The target is PraB, a protein activator of alkane oxidation from Actinomadura. Its binding site is made almost entirely of loops, rich in nonpolar residues and free of charged side chains.

Target sequence: MSRIKKIAAIASTSAAATAIAVAATAAPALAWTAGPYTANLSGNMTIDAGTAVTCSGSTLSGALAADGSLTVTSASISGCPASVTPKNLPWSGSLGGGNASISGFSVEALGCTYGGTINGTYSGGDTLPATVTFSNQKVSATGGFCLVQSVTLTATYVFSQ

The starting design is a helical minibinder of 86 residues: DDDDEVTEEELEEMFEEVLAQPTLDAAMEKGKDLRRRILRKLNENFLRRLRRRVERARRRYGNSPGVIPLTYVYRAAREELRRRQQ

The binder meets the site with its second helix (Leu24, Asp25, Met28, Lys32, Arg35) and its fourth (Ile68, Tyr72, Val73). Each variant is compared with its parent, the best design so far. All structures and outcomes here are computed, not measured.

Applied to this binder, D25Q with Y72I is predicted to be highly detrimental to binding. In the parent, Asp25 hydrogen-bonds to the target's Ser83 backbone, while Tyr72 bonds to its Thr51 backbone and lies against its Ala49, Leu147 and Val148. The variant cannot be placed reliably, and either mutation could be responsible.

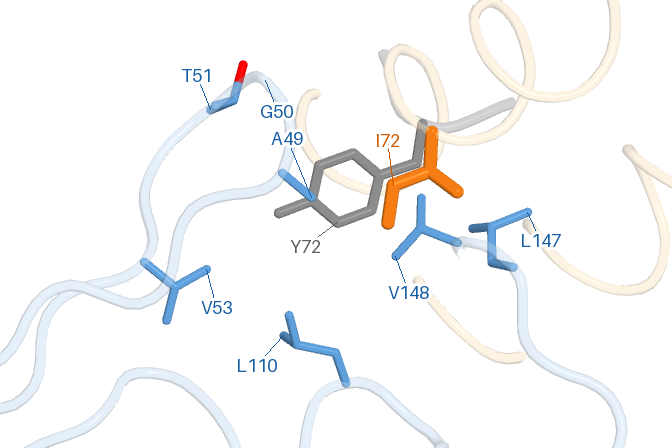
Y72I overlaid on the parent's pose, with the old side chain gray, the new one orange, and target residues including Ala49, Thr51 and Leu147 blue. Each close-up shows one of several predicted models, with close polar atoms joined by dashes; some don't hold up in repeat predictions, and the text doesn't count them.

For E79R, predicted binding is lower. The binder's Glu79 has no consistent target partner and the variant's pose is uncertain, so contacts do not explain the loss.

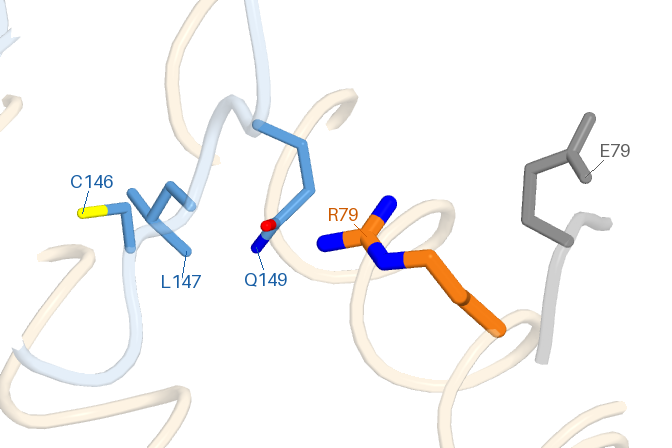
E79R beside target Cys146, Leu147 and Gln149.

The D25T and R75H mutations sharply reduce predicted affinity. The parent's Arg75 only grazes target Ala49 and Gly50, whereas its Asp25 makes a hydrogen bond. That makes D25T the likelier cause, though there is no dependable pose to confirm it.

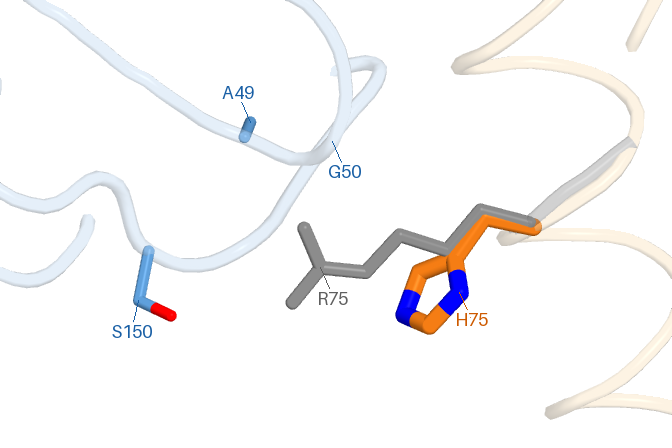
R75H overlaid on the parent's pose, near target Ala49, Gly50 and Ser150.

In the L24W variant, modelled binding is far weaker than in the parent. The binder's Leu24 nestles against target Val53, Pro81 and Ala82. Tryptophan yields no credible pose, perhaps because its double ring is too large for that space.

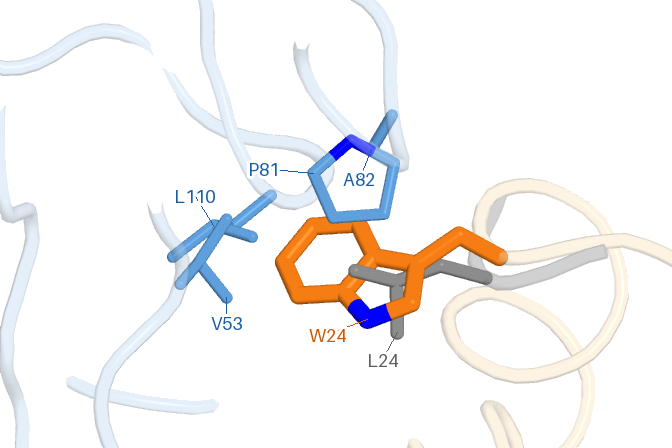
L24W overlaid on the parent's pose, among target Val53, Pro81 and Ala82.

Together, L24Y and Y72V are predicted to be very harmful to binding. One puts a larger, more polar side chain against the target's Pro81 patch, and the other removes the ring beside its Leu147. Either might explain why the binder finds no settled position.

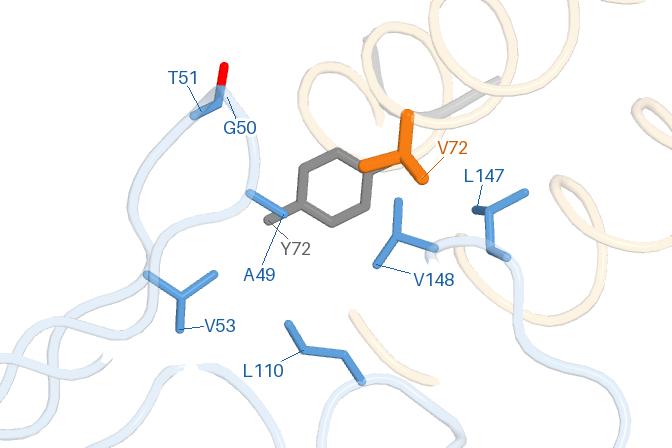
Y72V overlaid on the parent's pose, near target Ala49, Leu147 and Val148.

For R35Y, computed binding is higher, and this variant becomes the parent. The binder's Arg35 rested on target Leu147, but Tyr35 reaches Phe145 as well. An aromatic ring probably suits these nonpolar neighbours better than a charged group. Elsewhere, binder Asp25 gains a hydrogen bond to target Ser83, binder Lys32 meets Leu147, and binder Ile68 loses target Val53.

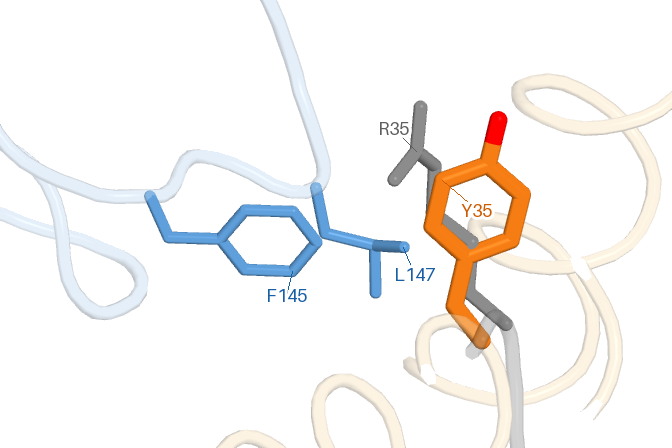
R35Y with target Phe145 and Leu147.

The E29A and Y72F mutations enhance predicted affinity, and both are carried forward. The binder's Phe72 keeps target Ala49, Leu147 and Val148 but gives up Thr51 and Leu110, so the tyrosine's hydrogen bond appears dispensable. Binder Ala29 loses the glutamate's faint touch on target Gly111, while binder Leu39 now reaches target Phe145. Neither mutation can be credited alone.

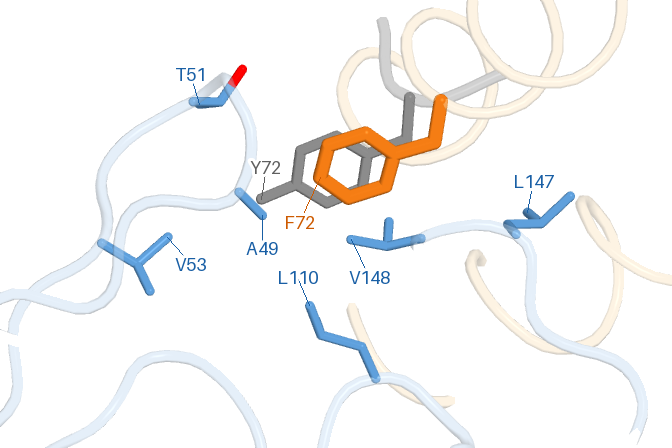
Y72F among target Ala49, Thr51, Leu147 and Val148.

In the Y35F variant, modelled binding is about as strong as in the parent, which keeps Tyr35. Both rings cover target Phe145 and Leu147, suggesting that the hydroxyl adds little.

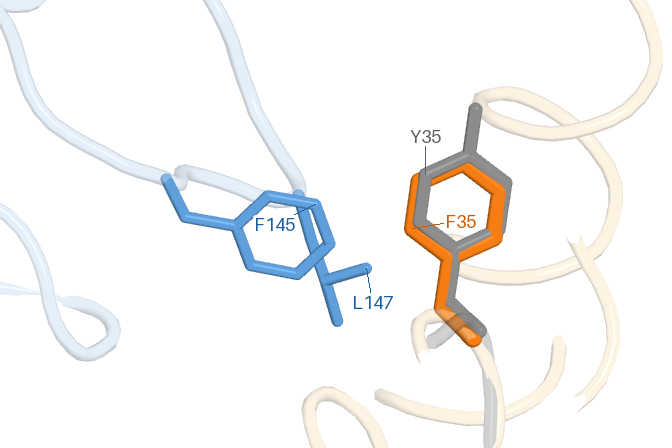
Y35F with target Phe145 and Leu147.

Applied together, Y35M and L39A are predicted to be neutral, and neither is kept. The binder's Met35 still meets target Phe145 and Leu147, while its Ala39 loses Phe145. Nonpolar bulk at position 35 seems sufficient even without a ring.

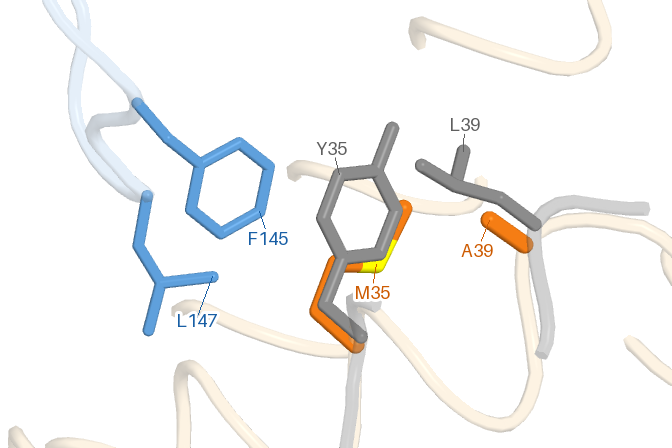
Y35M and L39A beside target Phe145 and Leu147.

For V73K, expected binding is much lower. The parent's Val73 sits against target Leu147, and the lysine variant has no trustworthy pose. Burying a charge against a leucine is a plausible cost.

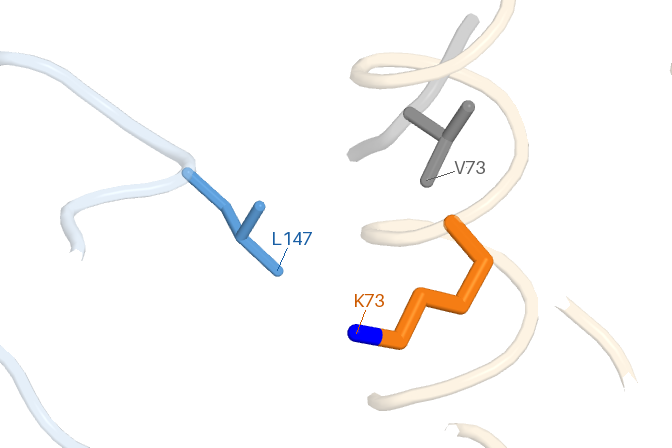
V73K next to target Leu147.

The M28A and E79R mutations raise predicted affinity, giving a new parent. Binder Ala28 keeps the methionine's contact with target Leu110 but not with Leu147. Where Glu79 had no steady partner, binder Arg79 hydrogen-bonds to the target's Leu147 backbone and leans on its Gln149. The backbone bond made by binder Lys32 moves from target Gly111 to Leu110, and binder Leu39 and Val73 lose their contacts. E79R alone was unfavorable earlier, so its effect may depend on M28A or on the other mutations adopted since.

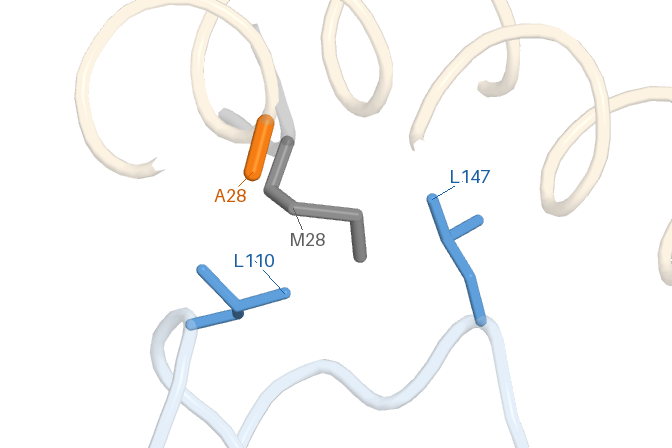
M28A with target Leu110 and Leu147.

With A28E and R75Q, computed binding is about as strong as in the parent, which stays. Binder Glu28 still meets target Leu110, possibly through its nonpolar stem. Binder Gln75 loses the hydrogen bond that Arg75 makes to the target's Gly50 backbone in this parent, with no evident net cost.

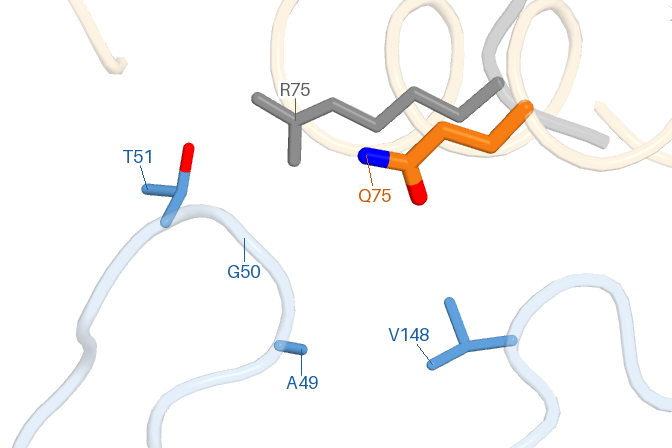
R75Q near target Ala49, Gly50 and Val148.

The combination of L24H and F72W is predicted to be severely detrimental to binding. The parent's Leu24 contacts target Pro81, Ala82 and Leu110, and its Phe72 contacts Ala49, Leu147 and Val148. No reliable pose emerges for the variant: histidine may be too polar, tryptophan too bulky, or both.

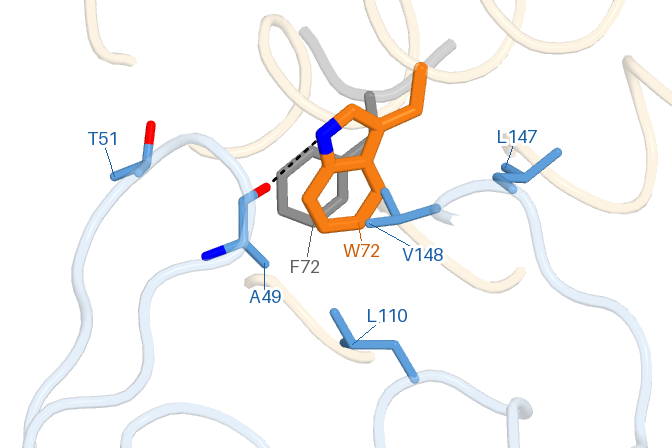
F72W among target Ala49, Leu147 and Val148.

For D25N with A28G, predicted binding is lower. Binder Asn25 preserves the aspartate's contacts with target Ala82 and Ser83 and adds a hydrogen bond to the serine, but binder Gly28 only skims target Leu110. Glycine is the likelier culprit, since it removes a packing methyl group and tends to destabilize helices.

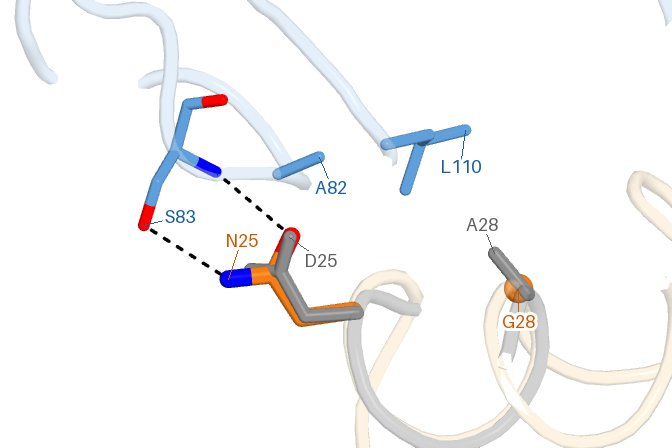
D25N and A28G with target Ala82, Ser83 and Leu110.

The P69I mutation enhances predicted affinity and is carried forward. The binder's Pro69 brushed target Leu147, and Ile69 only brushes Leu110 and Leu147, so direct contact explains little. Replacing proline may let the fourth helix settle differently. Binder Val73 regains Leu147, although binder Lys32 loses its bond to the target's Phe145 backbone.

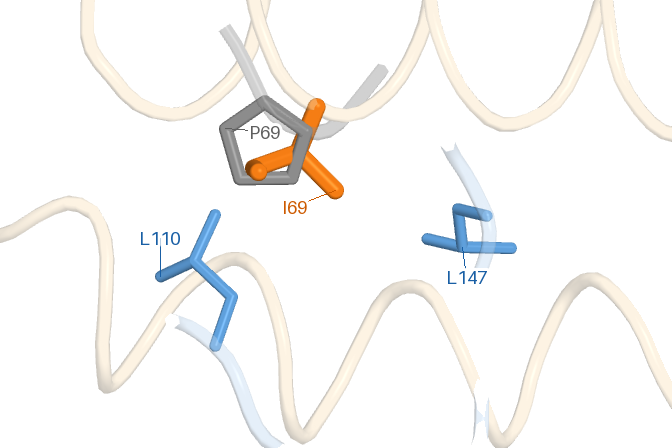
P69I near target Leu110 and Leu147.

In the N63H variant, modelled binding roughly matches that of the parent, which is retained. Either side chain on this binder loop makes only glancing contact with target Thr51.

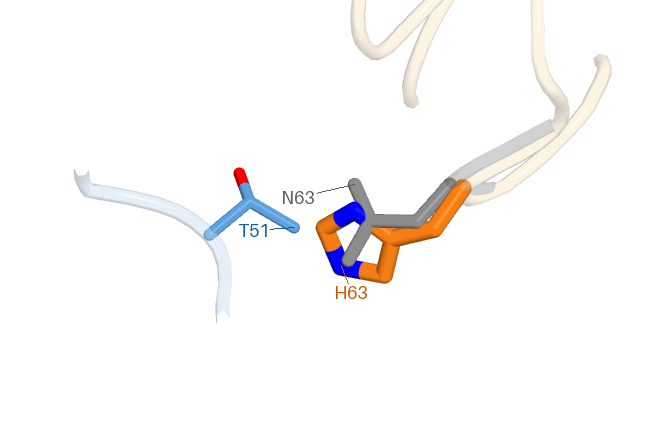
N63H beside target Thr51.

Applied alone, R75Q is predicted to be neutral for binding and is not adopted. Arginine and glutamine both hover at the edge of target Ala49 and Gly50, consistent with a peripheral position.

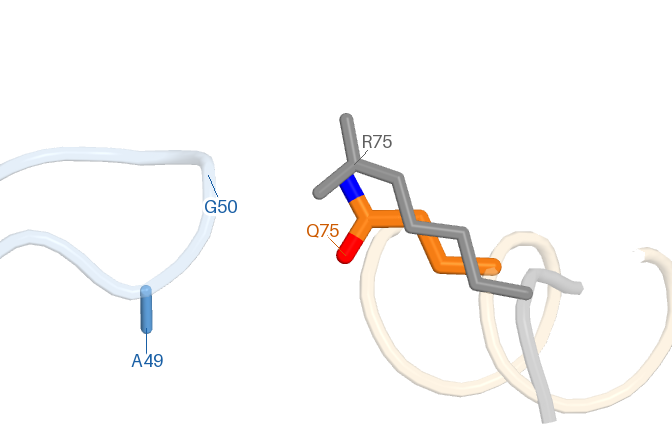
R75Q with target Ala49 and Gly50.

The best design carries M28A, E29A, R35Y, P69I, Y72F and E79R, and is predicted to bind far better than the start, with a confidently modelled interface.

Final sequence: DDDDEVTEEELEEMFEEVLAQPTLDAAAAKGKDLYRRILRKLNENFLRRLRRRVERARRRYGNSPGVIILTFVYRAARRELRRRQQ

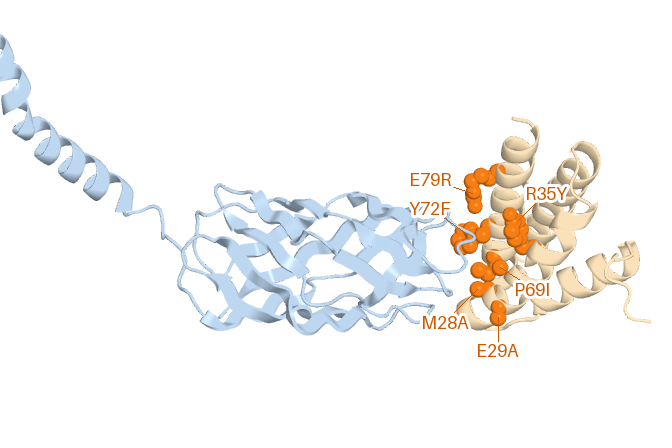
The final complex, with the target pale blue, the binder pale orange, and side chains that differ from the start as orange spheres.

For this target, the predictions favor a binder that surrounds Phe145 and Leu147 with nonpolar side chains. On the binder, that means tyrosine, phenylalanine or methionine at 35, phenylalanine at 72 and valine at 73, with isoleucine preferred to proline at 69. They also favor binder Leu24 against target Pro81 and Ala82, and at least a methyl group at 28 against target Leu110.

The favored hydrogen bonds go to the target's loop backbone: from binder Asp25 to Ser83, from binder Lys32 to Leu110 and, in the later designs, from binder Arg79 to Leu147. Binder positions 63 and 75 appear to matter little.

The predictions argue most directly against tryptophan at 24 and lysine at 73. On the less certain evidence of paired mutations, they also disfavor tyrosine or histidine at 24, threonine at 25, glycine at 28, and isoleucine, valine or tryptophan at 72.